Client: The target is a heme-binding protein from Pseudomonadota, and its site is a patch of helices and loops.

Target sequence: MKPEIAQQMAEAAMIHCREAGYQVGVTVVDRFGIPQVFLRDRYAGVHVYETSRRKAWTAVSFRTGTSDLDLATQPGNSSFGIRHLSEALPLGGGLVIDGGGSMVGGIGVSGAPGPDLDDECAQAGIDAVEDQIAF

Starting nanobody: QVQLQESGGGLVQAGGSLRLSCAASGTTDDIVLMGWYRQAPGKEREFVAAINWFGTANYADSVKGRFTISRDNAKNTVYLQMNSLKPEDTAVYYCAVIRLDRRLKKLYQYWGQGTQVTVSS

The predicted pose of the binder on its target:
């Protein structure tokens, strides 16, 4: 994905969370999980780079949102082995970025009070640049 | 449905090498993770190695530096190169894969039947 579009996406996600009252970190990765952009709001926690990056990486690694994956990896589930991947973070806040019918990357958000709010901010980032994601 | 066929197991002397293979067939689109687990008699099944669809690999601490996982996406096959084998590596080795069903947004886990690896001192 173009770095300028990745930066706009990350900024929109961060601002959406800020306007909702939360300070977050946002990472956008390419389709192979390599970071293109990281933004941390002024007062976001010290851990938000690691967690947002891992959420974005996890979304592209499993090609699905981390909220869906989080449900599948809860205790008592046969897919519990996914947590053996040192980079995997099966917690909500990671989304797949689709462009022109294929996955072009992932976005991860961390720092809101819960994973559903992290997801909302991530989706707001995608929505802000949806028409600019090209093949 | 994904079907898994392991091969390459056997008896080897300590310090030796083996290469395990596992071929996936059936519905092989969107195999997002392939890996190996092992189980020694009287012990729980333990993680050995996994590799995602773009080549990121993870290893159990007990095999780091000795084992290498790789995959050939065109053949839907995962390999485990096992070097510097120890008697403690003796176990049944199971291939496992995770496939994403894009319609249901659900992950399905499949297991092979296992292949025996025996390391003699």
């Amino acid at each position: 994905m173009k770095p300028e579009i990745a930066q706009q996406m990350a900024e929109a996600a961060m601002i959406h969370c800020r306007e909702a009252g939360y300070q977050v970190g946002v990472t956008v990765v390419d389709r192979f999980g390599i970071p293109q952009v990281f933004l941390r709001d002024r007062y976001a926690g010290v851990h938000v780079y690691e967690t947002s990056r891992r959420k974005a990486w996890t979304a592209v690694s499993f090609r699905t949102g981390t909220s869906d994956l989080d449900l599948a990896t809860q205790p008592g589930n046969s897919s519990f082995g996914i947590r053996h991947l040192s980079e995997a973070l099966p917690l909500g806040g990671g989304l797949v970025i689709d462009g022109g019918g294929s996955m072009v990357g992932g976005i991860g958000v961390s720092g809101a009070p819960g994973p559903d709010l992290d997801d909302e901010c991530a989706q707001a980032g995608i929505d802000a640049v949806e028409d600019q994601i090209a093949f | 449905q994904v079907q898994l066929q392991e091969s390459g197991g056997g008896l080897v002397q300590a310090g030796g090498s083996l290469r395990l293979s596992c071929a996936a067939s059936g519905t092989t689109d969107d195999i997002v993770l392939m890996g190996w687990y092992r189980q020694a008699p009287g012990k729980e099944r333990e993680f050995v190695a996994a590799i995602n669809w773009f080549g990121t690999a993870n290893y159990a601490d007990s095999v780091k530096g000795r084992f290498t996982i790789s995959r050939d996406n065109a053949k839907n096959t995962v390999y485990l190169q096992m070097n510097s084998l120890k008697p403690e590596d003796t176990a049944v080795y199971y291939c496992a894969v995770i496939r994403l069903d894009r319609r249901l947004k659900k992950l399905y886990q499949y297991w092979g039947q296992g292949t025996q690896v025996t390391v003699s001192s």

How do they meet?

Consultant: The structures and outcomes here all come from computation, not from experiment. With residues numbered sequentially along each chain, the binder's CDR2 lies against target Phe32, Trp57 and Ser61, while CDR1 meets target Phe62 and Arg63. CDR3 reaches target Thr64, Ser78 and Ile82.

Client: What do p.Asn58Asp and p.Leu100Tyr do in the binder?

Consultant: Predicted binding is stronger, so this design becomes the template for further changes. Asp58 keeps the hydrogen bond to target Ser86 and also bonds to its backbone, plausibly because a carboxylate is a good acceptor. Tyr100 touches target Thr64 but loses leucine's contact with Arg63. Either change could be responsible.

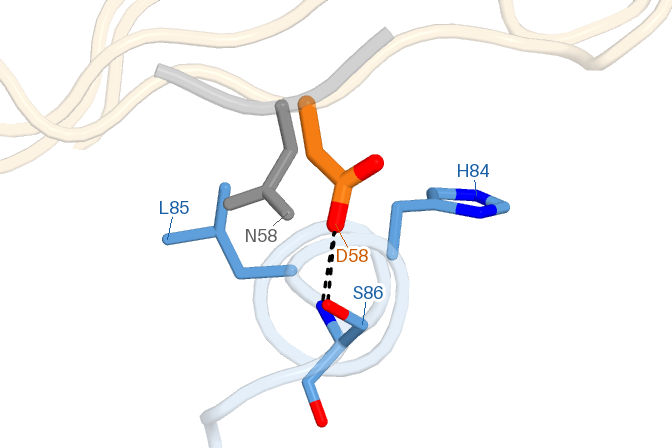
The p.Asn58Asp change (old side chain gray, new orange) beside target His84, Leu85 and Ser86 (blue). Each close-up shows one of several predicted models, with close polar atoms joined by dashes; the text counts only contacts that most of the models share.

Client: What about p.Val32His, p.Phe54Leu, p.Asp58Tyr and p.Tyr100Leu?

Consultant: This design is predicted to bind far more weakly. It gives up the aspartate bonded to target Ser86 and the ring against target Phe32 and Trp57, but it cannot be placed reliably, so the cause is uncertain.

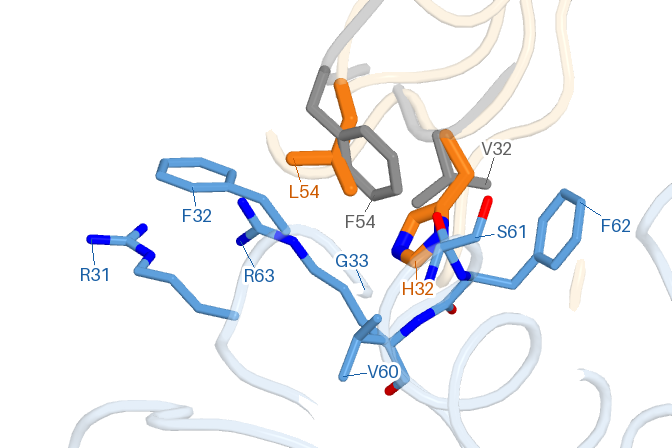
Changes p.Phe54Leu and p.Val32His, overlaid on the template's pose near target Phe32, Phe62 and Arg63.

Client: And p.Phe54Ile with p.Tyr108Phe?

Consultant: Predicted binding is greatly reduced. In CDR2, Phe54 spans target Phe32, Trp57, Val60 and Ser61, whereas isoleucine reaches only Phe32. Binder position 108 grazes target Ser78 either way, so a poor fit of the shorter, branched isoleucine is the likelier cause.

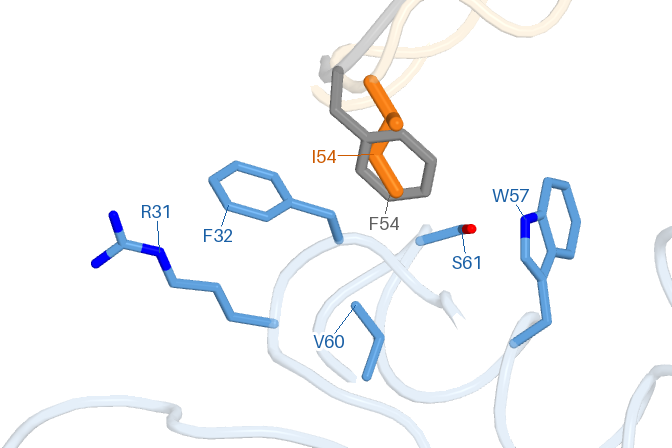
The p.Phe54Ile change beside target Phe32, Trp57, Val60 and Ser61.

Client: How do p.Trp53Tyr and p.Tyr108Gln fare?

Consultant: They are expected to reduce affinity sharply. Binder Trp53 rests on target Phe32, Ser61, Arg63 and Met103, and hydrogen-bonds to the Val60 and Ser61 backbone. Tyrosine merely brushes Arg63, suggesting that its smaller ring cannot replace the indole. Binder position 108 also loses its faint contact.

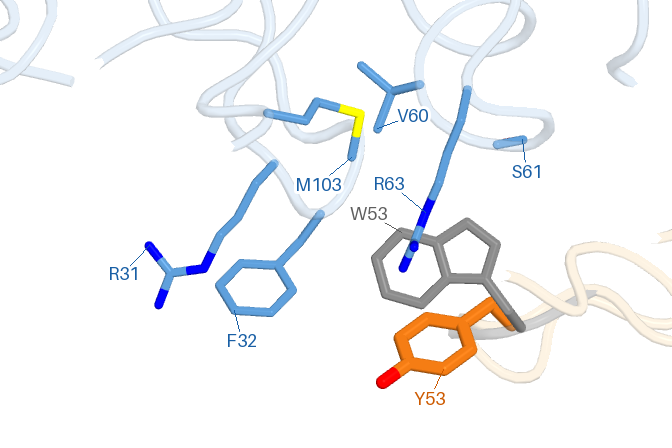
The p.Trp53Tyr change among target Phe32, Ser61, Arg63 and Met103.

Client: What comes of p.Val32Thr, p.Ala50Asn, p.Phe54Tyr and p.Tyr100Asp?

Consultant: Predicted binding is much weaker. All add polarity, which may suit the greasy surface around target Phe62 and Leu85 poorly, but there is no dependable pose to confirm that.

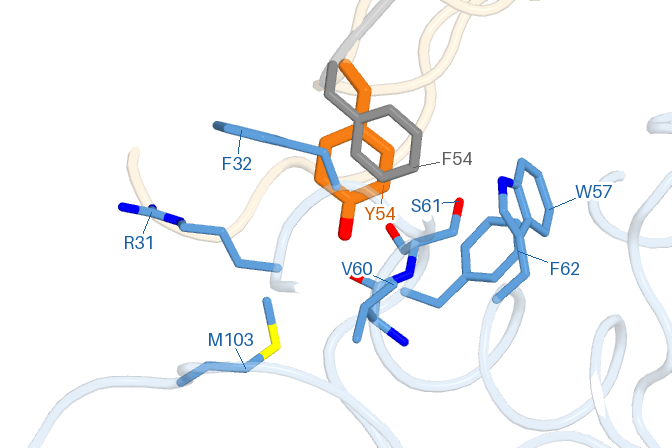
The p.Phe54Tyr change, overlaid on the template's pose near target Phe32 and Trp57.

Client: And p.Val32Leu with p.Thr56Tyr?

Consultant: The design is predicted to bind more tightly and becomes the template. In CDR2, Thr56 touches only target Trp57. Tyrosine also reaches Leu85 and Glu87, hydrogen-bonding to Ser86 and the Glu87 backbone. Binder Leu32 keeps valine's partners, target Phe62 and Arg63, while binder Trp53 loses some contacts. A long ring with a polar tip seems well suited to bridging helix and loop, though its effect is not isolated.

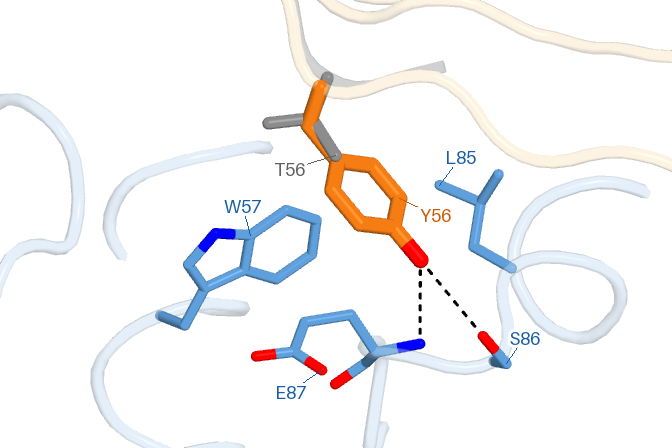
The p.Thr56Tyr change beside target Trp57, Leu85, Ser86 and Glu87.

Client: What about p.Phe54Met and p.Gln109Glu?

Consultant: Predicted binding is essentially unchanged, and the template stays. Flexible, nonpolar methionine keeps the contacts with target Phe32, Trp57 and Ser61. In CDR3, Glu109 hydrogen-bonds to the backbone of target Phe80, on a loop that glutamine only skims. Binder Asn52 loses its bond to target Ser61, so gains and losses may cancel.

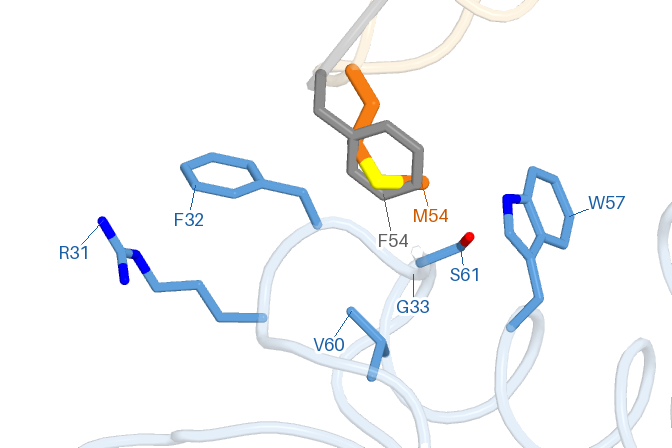
The p.Phe54Met change near target Phe32, Trp57 and Ser61.

Client: How do p.Leu33Glu and p.Phe54Ser compare with the template?

Consultant: They are expected to reduce affinity greatly. In CDR1, Glu33 keeps target Phe62 but loses Leu85, and little Ser54 makes no lasting contact. Both changes probably cost hydrophobic packing.

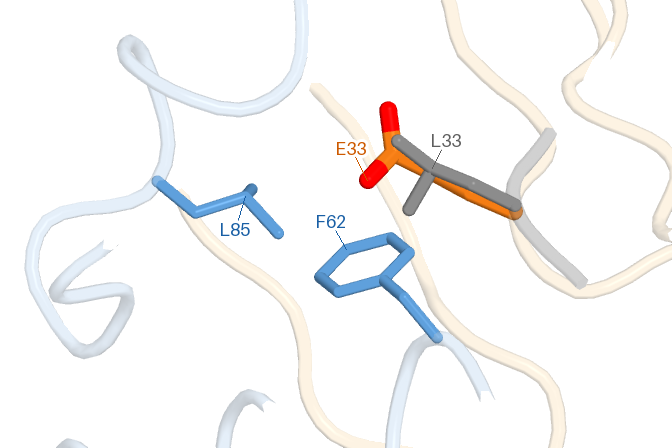
The p.Leu33Glu change beside target Phe62 and Leu85.

Client: And p.Leu32Asp with p.Trp53Gln?

Consultant: Predicted binding is far weaker. Asp32 loses leucine's contact with target Arg63, despite their opposite charges. Gln53 hydrogen-bonds to target Ser61 and Arg63 but leaves Phe32 and Met103, and binder Phe54 slips off target Phe32 and Trp57. Polar bonds apparently cannot repay the lost packing.

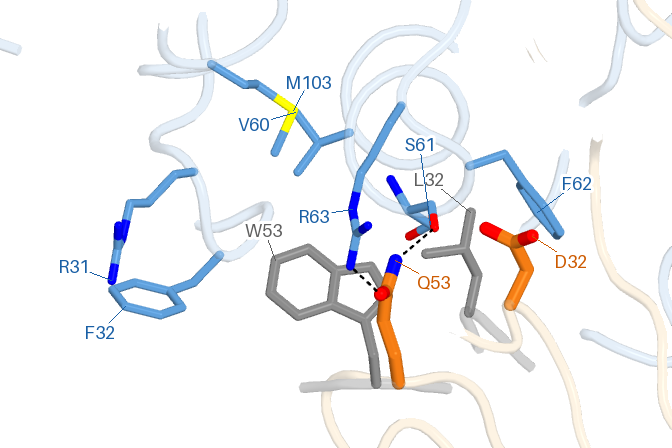
Changes p.Trp53Gln and p.Leu32Asp near target Phe32, Ser61, Phe62 and Arg63.

Client: What do p.Leu32Arg, p.Leu33Gly, p.Trp53Glu and p.Phe54Tyr do?

Consultant: This design is predicted to bind much more weakly. No trustworthy pose emerges, so I can only infer that removing the leucines from target Phe62 and the tryptophan from target Phe32 strips away too much nonpolar surface.

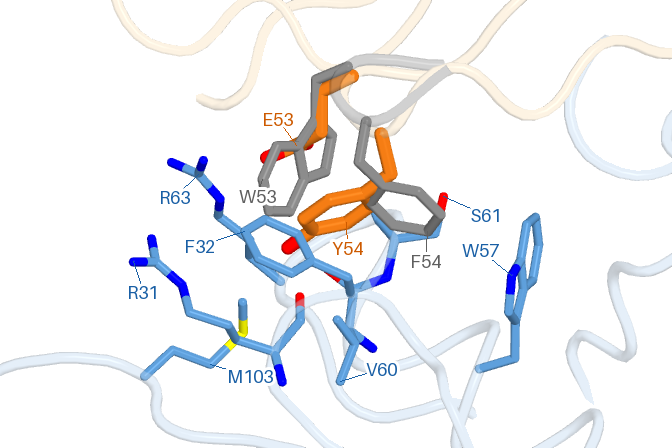
Changes p.Phe54Tyr and p.Trp53Glu, overlaid on the template's pose near target Phe32, Trp57 and Met103.

Client: What about p.Arg103Glu and p.Gln109Glu?

Consultant: Predicted binding is about the same, so neither is kept. Binder position 103 has no stable target partner with either charge. Glu109 again bonds to the target Phe80 backbone, so a new hydrogen bond need not bring a net gain.

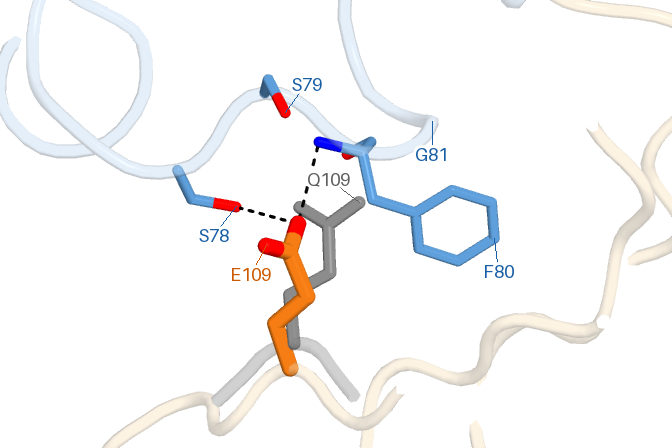
The p.Gln109Glu change along target Ser78, Ser79, Phe80 and Gly81.

Client: And p.Leu32Val, p.Tyr56Thr, p.Tyr100Leu and p.Arg102Glu?

Consultant: Predicted binding is sharply reduced. Thr56 retains target Trp57 but lets go of Leu85, Ser86 and Glu87, which supports a role for the tyrosine. Val32 and Leu100 both touch target Arg63. Glu102 removes a positive charge near that arginine, but any benefit is outweighed.

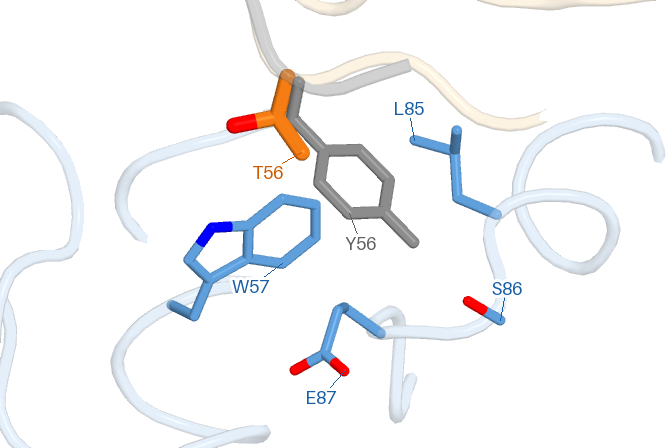
The p.Tyr56Thr change beside target Trp57, Leu85, Ser86 and Glu87.

Client: How do p.Asn52Leu, p.Phe54Met, p.Arg102Glu and p.Gln109Glu fare?

Consultant: Together they are expected to enhance affinity, and all enter the template. In CDR2, Leu52 trades a hydrogen bond to target Ser61 for packing against Trp57, Ser61, Phe62 and Leu85, a largely hydrophobic patch. Met54 touches only target Ser61, and Glu109 bonds to the target Phe80 backbone. Glu102 has no steady partner but may relieve repulsion from target Arg63. The changes at 54 and 109 are neutral as a pair, which points toward Leu52 or Glu102 without separating them.

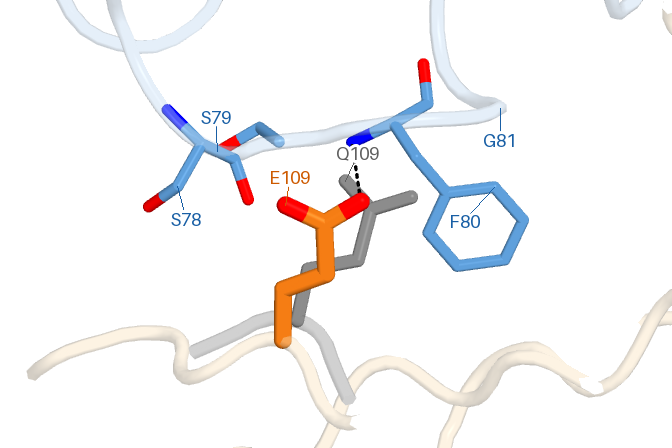
The p.Gln109Glu change near target Ser78, Ser79 and Phe80.

Client: What about p.Met54Ile, p.Tyr56Ile, p.Asp58Ala and p.Glu109Gln?

Consultant: The design is predicted to bind far more weakly. Both isoleucines touch target Trp57 and Ala58 touches target Leu85, but the hydrogen bonds to Ser86 and Glu87 vanish. Gln109 bonds to the backbone of target Ser78 instead of Phe80. The lost polar anchors probably contribute.

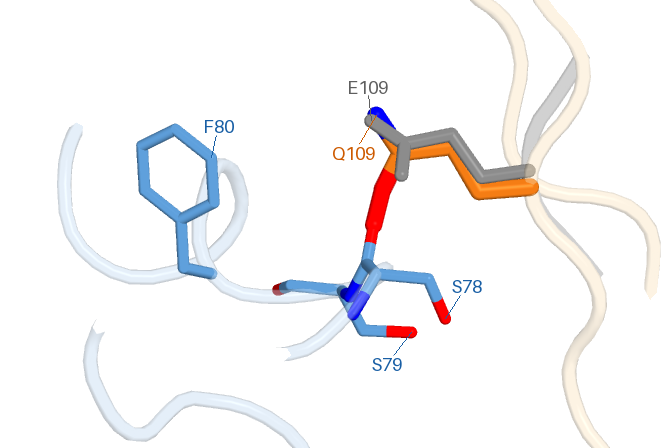
The p.Glu109Gln change beside target Ser78, Ser79 and Phe80.

Client: And p.Leu52Ser with p.Ala96Val?

Consultant: Predicted binding is weaker. Ser52 loses leucine's contacts with target Trp57, Ser61, Phe62 and Leu85, while binder position 96 meets target Phe80 either way. The vacated hydrophobic patch is the more plausible cause.

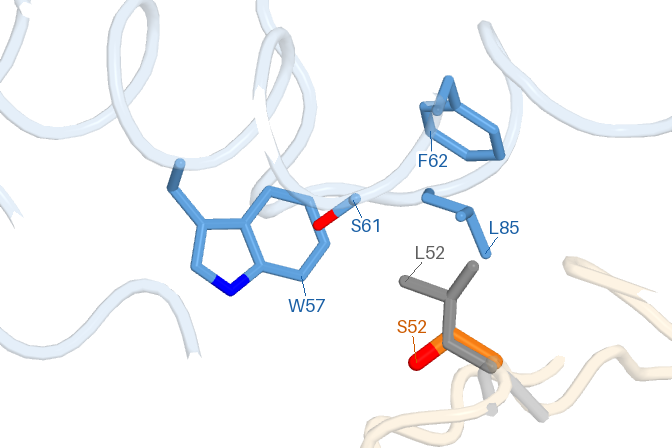
The p.Leu52Ser change among target Trp57, Ser61, Phe62 and Leu85.

Client: What comes of p.Tyr56His and p.Leu107Val?

Consultant: They are expected to reduce affinity. His56 still lies against target Trp57 and Glu87 but lacks tyrosine's hydrogen bonds and its contact with Leu85, perhaps because it is shorter. In CDR3, Val107 loses only a glancing contact with target Ile82.

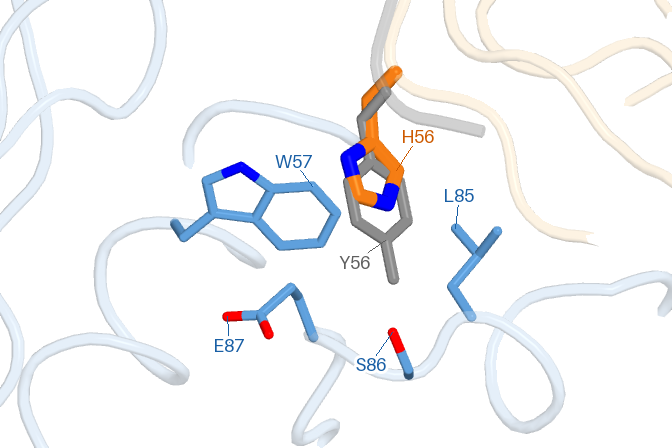
The p.Tyr56His change near target Trp57, Leu85, Ser86 and Glu87.

Client: And p.Asp30Glu, p.Leu32Phe, p.Tyr100His and p.Glu109Lys?

Consultant: Predicted binding is much weaker. In CDR1, Glu30 keeps aspartate's charge but loses its salt bridge to target Arg63, suggesting that length matters. Lys109 still touches target Phe80, but its amine cannot accept the backbone hydrogen bond. Binder positions 32 and 100 keep their partners. No single change can be blamed.

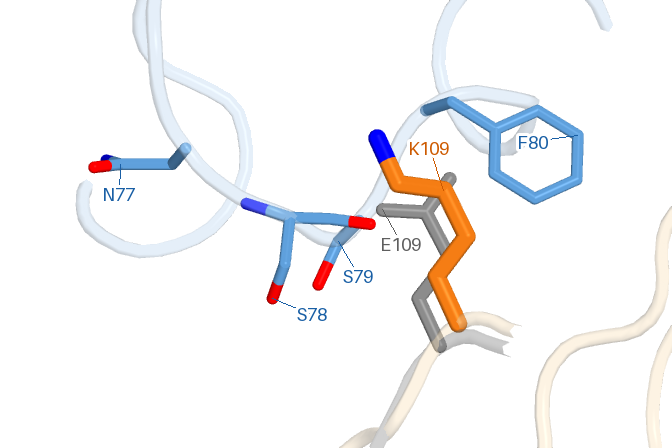
The p.Glu109Lys change beside target Ser78, Ser79 and Phe80.

Client: Which design is best overall?

Consultant: It is the current template, which is predicted to bind far more tightly than the start. It carries p.Val32Leu, p.Asn52Leu, p.Phe54Met, p.Thr56Tyr, p.Asn58Asp, p.Leu100Tyr, p.Arg102Glu and p.Gln109Glu.

Its sequence: QVQLQESGGGLVQAGGSLRLSCAASGTTDDILLMGWYRQAPGKEREFVAAILWMGYADYADSVKGRFTISRDNAKNTVYLQMNSLKPEDTAVYYCAVIRYDERLKKLYEYWGQGTQVTVSS

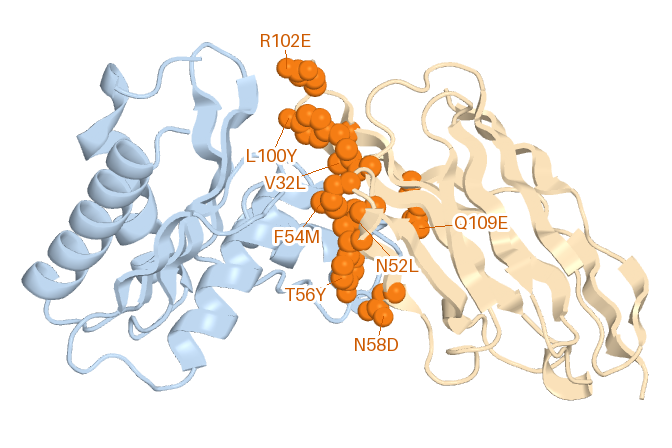
The final complex, with the target pale blue, the binder pale orange and side chains differing from the start as orange spheres.

Client: What does this target want from a binder?

Consultant: The predictions favor a hydrophobic center with polar anchors around it, although every design combines changes, so individual roles are inferred. In the center, they favor binder Leu52 against target Trp57, Phe62 and Leu85, binder Trp53 against target Phe32, and leucines at binder positions 32 and 33 on target Phe62. Binder position 54 accepts phenylalanine or methionine.

Around the edge, they favor binder Tyr56 and Asp58 hydrogen-bonding to the target's Ser86 loop, and binder Asp30 pairing with target Arg63. Target Phe80 is held by binder Tyr37, Ala96, Ile98 and Trp111, with Glu109 adding a backbone bond of uncertain value.

The predictions argue against small or charged replacements in the hydrophobic center, replacing the binder's Trp53, putting isoleucine at its position 54, and using side chains at 56 and 58 that give up the hydrogen bonds to the target loop.